Minibinder variants against the calponin-homology domain of Fimbrin-3

A helical tyrosine stood out from the binding site on the calponin-homology domain of Arabidopsis thaliana Fimbrin-3, a surface that combined nonpolar side chains with a few charged ones. The starting design was a 92-residue helical minibinder. All structures, and whether each change raised or lowered binding, were computed predictions that no experiment checked.

Target sequence: LPPEKVLLKWMNFHLKKGGYKKTVGNFSSDLKDAQAYAYLLNVLAPEHCDPATLNAEDDLERANMVLEHAERMNCKRYLTAEEIVEGSSYLNLAFVAQIFHERN

Starting binder sequence: QDLFDKLQEKAKKLAKLSKNERDDTVNQIVDIVKNFAGLSDDIANKLKSALENELDKFDKLGGEDASSAAKGRLVRTIIAPALITAYLYPLL

Computed backbone of the complex, before any changes:
Amino acid sequence: LPPEKVLLKWMNFHLKKGGYKKTVGNFSSDLKDAQAYAYLLNVLAPEHCDPATLNAEDDLERANMVLEHAERMNCKRYLTAEEIVEGSSYLNLAFVAQIFHERN
Amino acid sequence: QDLFDKLQEKAKKLAKLSKNERDDTVNQIVDIVKNFAGLSDDIANKLKSALENELDKFDKLGGEDASSAAKGRLVRTIIAPALITAYLYPLL
């Protein structure tokens, strides 16, 4: 199984545990609203997550909060919230790999 | 931690170099990841090719003469394949 597919399976396992209702099938369109990230971090590191993240009305605002929460769990700040919302596949894959490295 | 900092330093250097000045720094990035993860030559060559592809895109944006925003994006798109390779290589 390719490593990016293993990463998606890992992500979806935790997302389902956290109550996320969709399956993430890619590192672009399925991550653009930052909702999957917000659920994922809340499962992996609830102590670092602001409860307001899931209720943010703006995708860019949610993405910024996600990046701040990830930084609290030692994912050094590397991509921008704009790049999450843009759906940059390569950058999102790298960010998920970062989260995986810190919490797996 | 140490890996990320080393990669960021080299990626920032790449954004300032002209096309003809980059090869040594590209090789240094590949070597950093190769030493970190123990890459085979085949995977190291694939990483090098991924970095060269990102630099080709950067050159279409002006290369070392590109905007600060374009240079910032290059730094991130250089780090991305390096991190993916380093962190996911054990899954291969």

The binder's fourth helix made most of the contacts. Its R73 formed salt bridges with target E83 and E86, its R76 paired with E83 and lay against target Y78, and its I79 also met Y78. Binder A80, P81 and I84 gathered around target Y90, with I84 extending to target L93 and A94. Binder Y87 covered target A97, Q98 and H101, while binder L88, L91 and L92 shared a nonpolar patch of target P3, V6, L7, A97 and F100. From the binder's first helix, F4 rested on target K76 and Y78, and D5 paired with that lysine. Each variant was compared with the parent sequence, meaning the best design up to that point.

F4→W + R73→H + R76→S scored below the parent sequence. The tryptophan added a contact with target R77, and both the histidine and the serine hydrogen-bonded to target E83, but the arginines' salt bridges were gone. Neutral hydrogen bonds may have been a poor substitute for charge pairing, although no single mutation could be blamed.

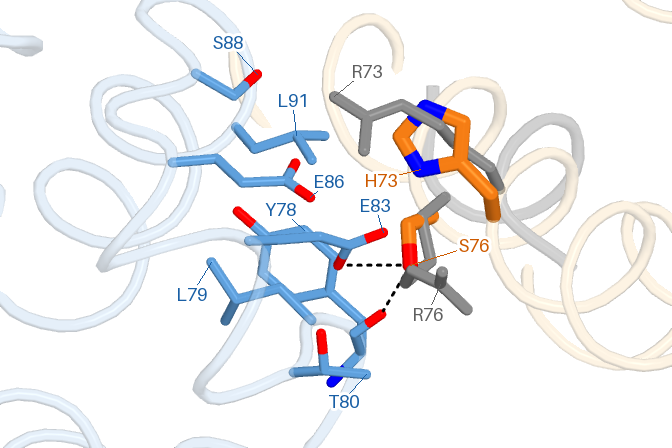
R76→S and R73→H near target Y78, E83 and E86, with old side chains in gray, new ones in orange and target residues in blue. These views use one predicted model apiece and draw its polar contacts as dashes; a bond that most other predictions lack is treated as absent in the text.

I84→L + Y87→L + L91→A was strongly disfavored by the calculation, and the binder could not be placed reliably on the target. The original side chains had covered a stretch from target Y90 to H101, along with P3 and V6. Reshaping one and shrinking two probably removed too much complementary surface.

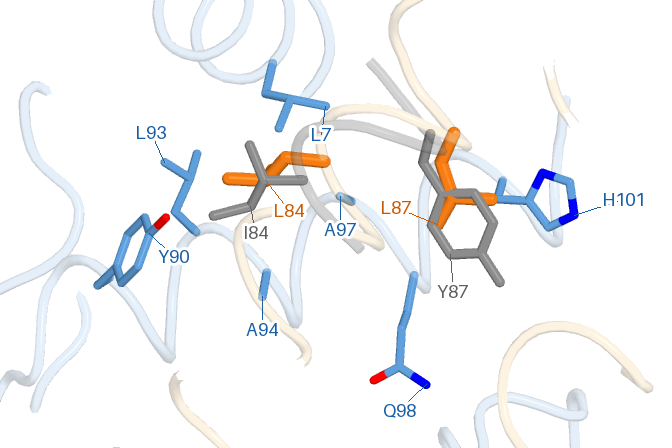
Y87→L and I84→L with target Y90, L93, A94, A97 and H101.

With P81→A, computed binding went up sharply. Alanine lay against target Y90 as proline had, but new contacts appeared along the helix: binder R73 with target L91, binder T77 with target Y90, and binder L83 with target Y78. Binder L91 lost touch with target V6. Proline lacks the backbone hydrogen needed for helical hydrogen bonding, so its removal plausibly let the helix settle more evenly on the site. This variant became the parent sequence.

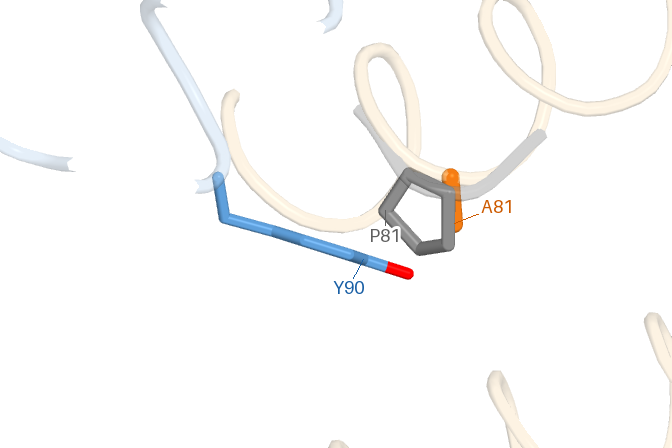
P81→A beside target Y90.

F36→H + R73→W + Y87→H was far inferior by the score. Binder F36 had only grazed target H101, and its replacement found no lasting partner. Neither did the tryptophan, whereas the arginine had paired with target E83, hydrogen-bonded to S88 and leaned on L91. Histidine at binder position 87 kept target A97 and H101 but lost Q98, so the cost may have come from both ends of the helix's contact face.

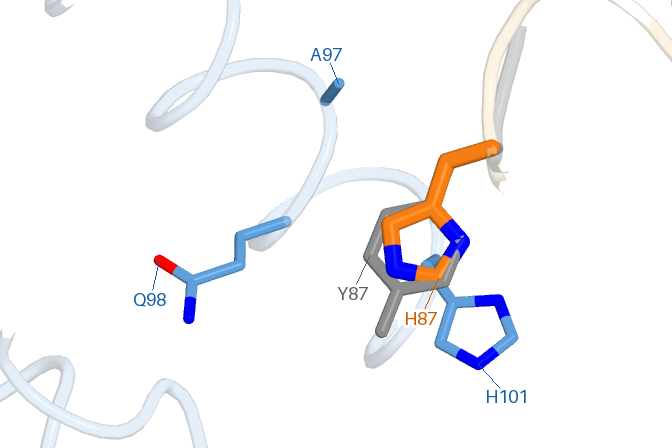
Y87→H against target A97, Q98 and H101.

D5→E + R76→K + L88→I was predicted to destabilize the complex. The glutamate and lysine preserved the salt bridges to target K76 and E83, respectively. However, the lysine gave up target L79 and T80 while gaining target L91, and the isoleucine no longer reached target L93. Binder R73 also lost its bridge to E83. Conserving charge and hydrophobicity was apparently not enough when the shapes changed.

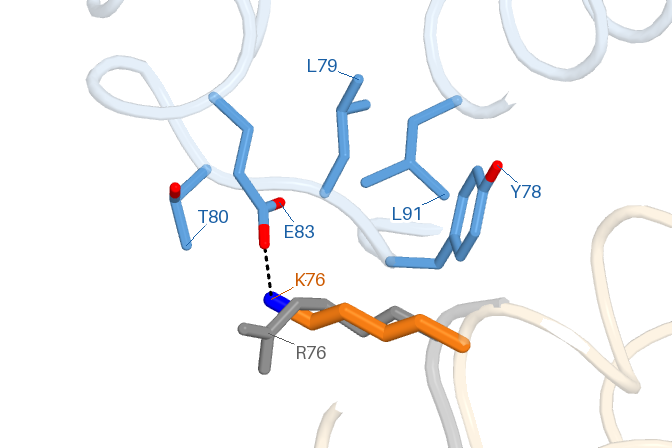
R76→K among target Y78, L79, T80, E83 and L91.

Computed binding went down steeply with L88→W. Leucine had fitted among target P3, L7, L93 and A97. Tryptophan kept the first two but exchanged the others for V6 and F100, and neighboring binder Y87 came away from target A97. The indole was probably too bulky for the space that leucine filled.

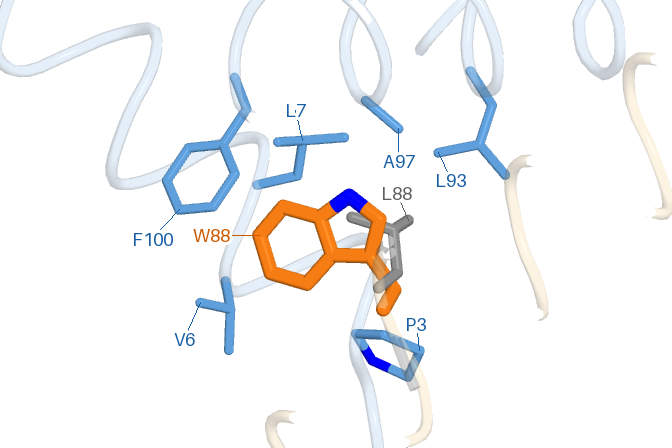
L88→W with target P3, V6, L7, L93, A97 and F100.

R76→N + T77→S + A80→L scored far below the parent sequence and gave no trustworthy bound arrangement. The arginine had spanned target Y78 through T80 and paired with E83, while the threonine and alanine had sat against target Y90. Loss of the charge, or crowding by leucine where a methyl group had sufficed, could have been responsible.

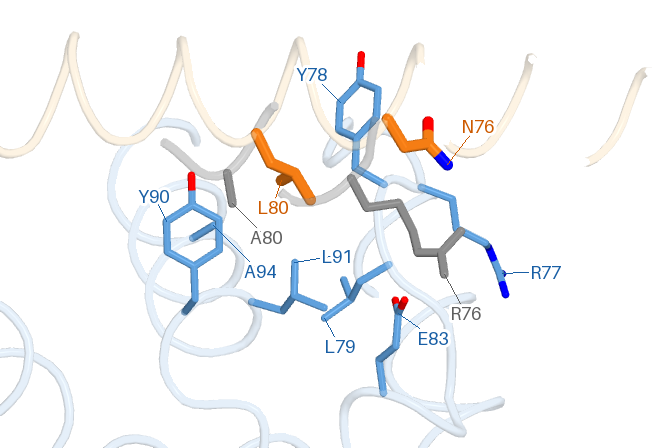
R76→N and A80→L near target Y78, E83, Y90 and L91.

A50→V left computed binding essentially unchanged. Alanine, on the binder's third helix, had no persistent contact with the target, and valine merely brushed target Y90. The position seemed too peripheral for a little added bulk to matter, and the mutation was not carried forward.

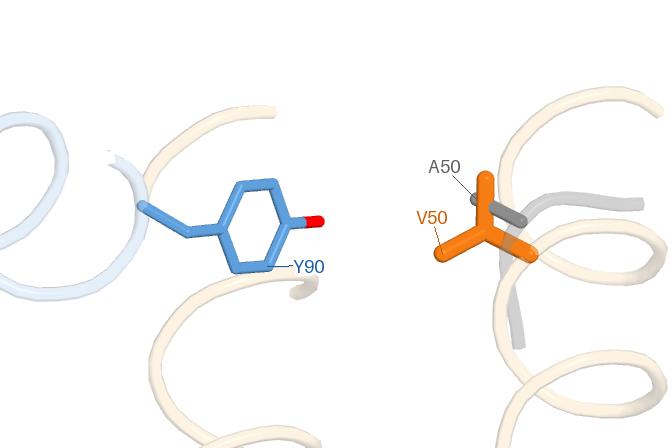
A50→V and target Y90.

The calculation heavily disfavored F4→M + R76→Y + A81→L, for which the binding geometry was uncertain. The variant removed an aromatic ring from beside target K76 and Y78, took away a positive partner of target E83, and put a larger residue next to target Y90. Their separate effects were unknown, though binder R76 had again been replaced in a variant that fell behind.

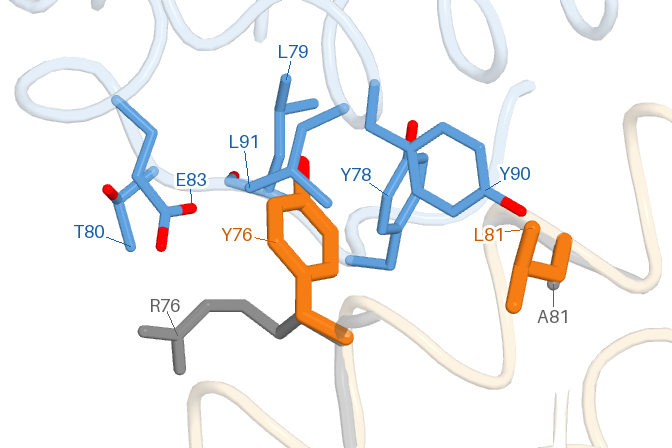
R76→Y and A81→L, with the variant laid onto the earlier design's pose, near target Y78, E83 and Y90.

Y87→E + L88→F + L92→Y was predicted to destabilize the complex greatly, and no dependable model of the interface emerged. The tyrosine had covered target A97, Q98 and H101, and both leucines had touched target P3. A carboxylate would be expected to suit that largely nonpolar surface poorly, and phenylalanine may have run into the same size limit as tryptophan.

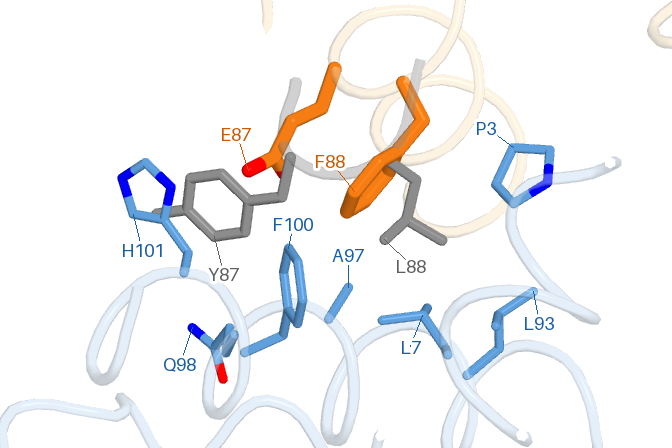
L88→F and Y87→E with target P3, L7, A97, Q98 and H101.

Y87→I alone was inferior by the score. Isoleucine held on to target A97 and H101 but fell short of Q98, as histidine had. This suggested that the tyrosine's length and broad ring contributed something that hydrophobicity alone could not.

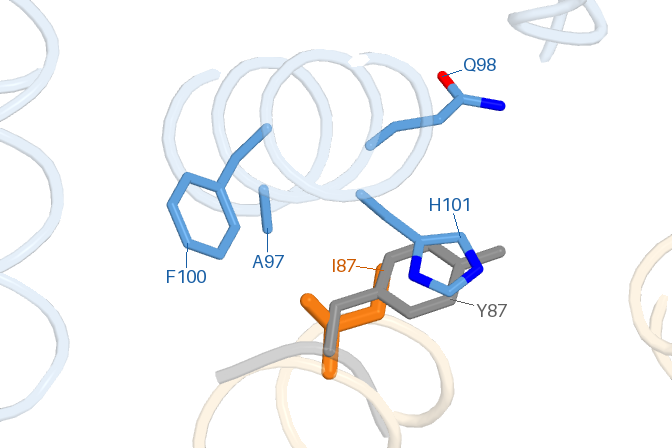
Y87→I beside target A97, Q98, F100 and H101.

For R73→L + I79→L + L88→V, computed binding went down by a wide margin. Leucine at binder position 79 still met target Y78, but the one at 73 made none of the arginine's contacts, and valine lost target L93. Binder L83 also left target Y78, while binder L92 gained target V6. The missing charge and the underfilled nonpolar patch were both plausible causes.

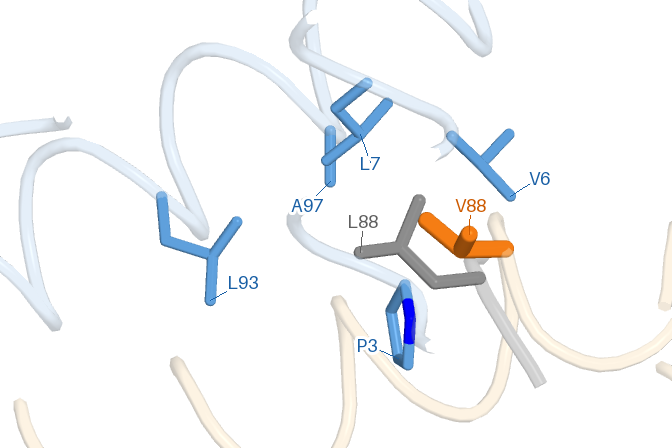
L88→V among target P3, V6, L7, L93 and A97.

R73→V by itself scored below the parent sequence. The salt bridge to target E83, the hydrogen bond to target S88 and the contact with target L91 all disappeared, with nothing in their place. This isolated the position's contribution and pointed to a need for a long, positively charged side chain.

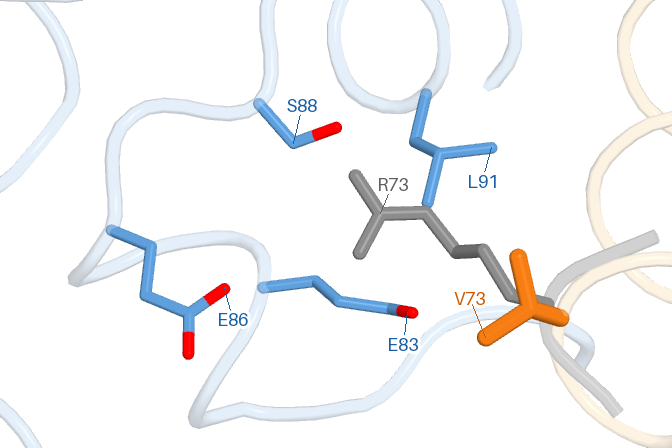
R73→V near target E83, E86, S88 and L91.

L83→V + L88→I + L92→I was markedly inferior by the score. The valine touched target A94 instead of Y78, while both isoleucines retained the leucines' partners, so the contacts did little to explain a drop this large. All three new residues branch at the beta carbon, which may have strained the helix or altered its fine packing.

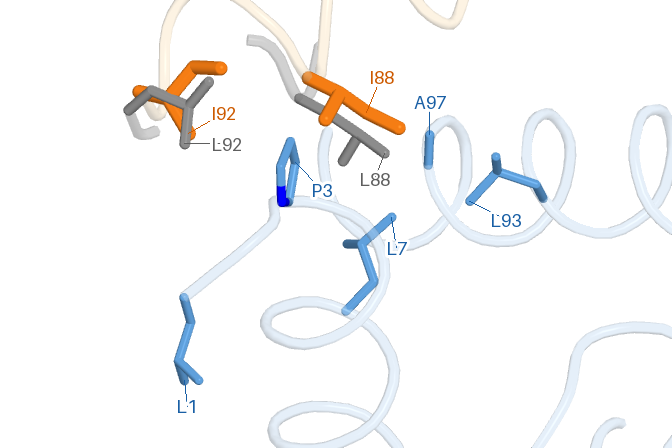
L88→I and L92→I with target P3, L7, L93 and A97.

E54→K + R73→K + A81→E was favored by the calculation. Binder position 54, previously out of steady contact, now laid its lysine against target Y90, and E81 both touched that tyrosine and hydrogen-bonded to it. Binder K73 kept the salt bridge to target E83 without the arginine's other contacts. Binder L91 gained target P3 and V6, while binder T77 eased away from Y90. Fuller engagement of Y90 was a reasonable explanation, but the mutations were not separated. All three entered the new parent sequence.

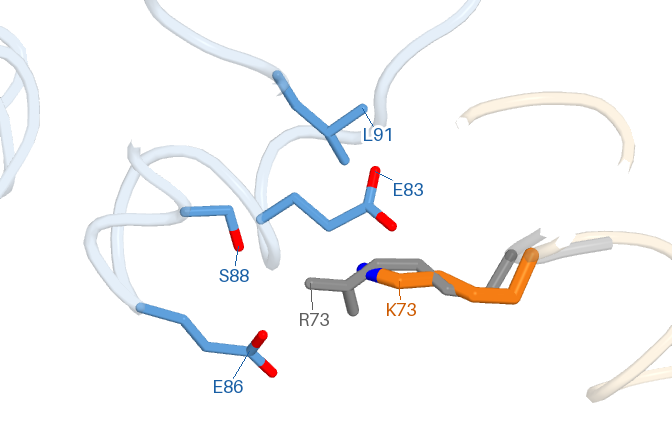
R73→K near target E83, E86, S88 and L91.

T77→P sent computed binding far down. Threonine had only skimmed target Y90, and proline made similarly faint contact with target Y90 and L91, but binder K73, one turn away, lost its salt bridge to target E83. The damage probably came through the backbone, mirroring the gain when proline left position 81.

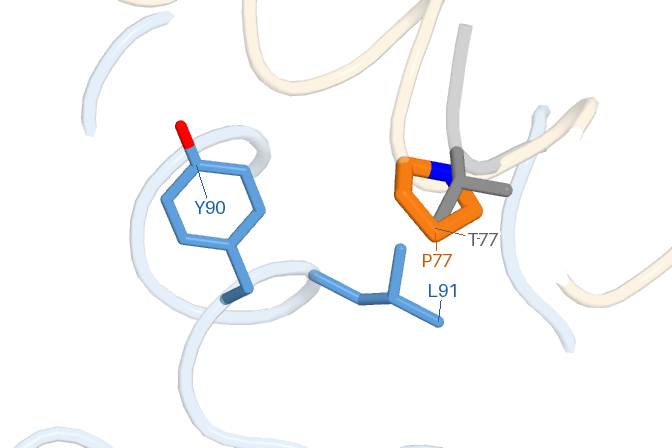
T77→P beside target Y90 and L91.

The calculation disfavored D2→E. In the parent sequence, this aspartate near the binder's amino terminus formed a salt bridge with target K76, whereas glutamate held no consistent contact. The charge was the same, so the extra methylene may have misplaced the carboxylate or made it too mobile.

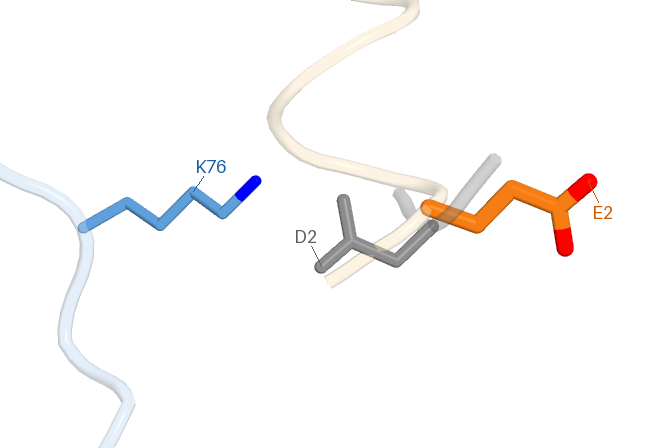
D2→E and target K76.

E21→K + K57→E + T77→P scored far below the parent sequence. Neither charge reversal involved a lasting target contact, before or after. The proline again lay loosely by target Y90 and L91, the bridge from binder K73 to target E83 broke, and binder L91 lost target P3. Since T77→P had caused a large drop alone, it was the likeliest cause here.

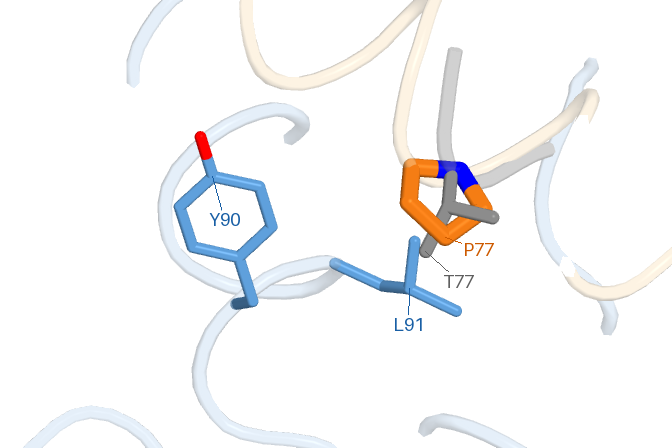
T77→P with target Y90 and L91.

The best design overall carried E54→K + R73→K + P81→E, with position 81 having passed through alanine, and it scored far above the starting design with a confidently predicted interface.

Final binder sequence: QDLFDKLQEKAKKLAKLSKNERDDTVNQIVDIVKNFAGLSDDIANKLKSALENKLDKFDKLGGEDASSAAKGKLVRTIIAEALITAYLYPLL

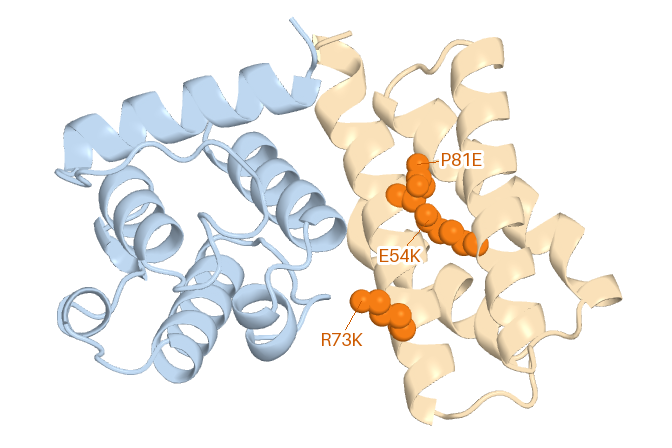
The whole final complex, with the target in pale blue, the binder in pale orange and side chains that differ from the start as orange spheres.

The predictions favored a proline-free fourth helix with positive charge at one end of its contact face and closely fitted nonpolar residues at the other. Target E83 was best served by arginine at binder position 76 and arginine or lysine at 73, although 76 was only ever changed alongside other positions. Binder D2 and D5 paired with target K76, and binder F4, I79 and L83 covered target Y78. Around target Y90, the preferred binder had a small A80, a nonpolar I84, and K54 together with a hydrogen-bonding E81. Further along, the calculations favored tyrosine at binder position 87 to span target A97, Q98 and H101, and leucines at 88, 91 and 92 for the patch around target P3. They disfavored proline at 77 or 81, uncharged residues at 73 and 76, a longer acid at 2, a shorter side chain at 87 and tryptophan at 88, as well as every combination that put phenylalanine, isoleucine or valine in place of binder L88.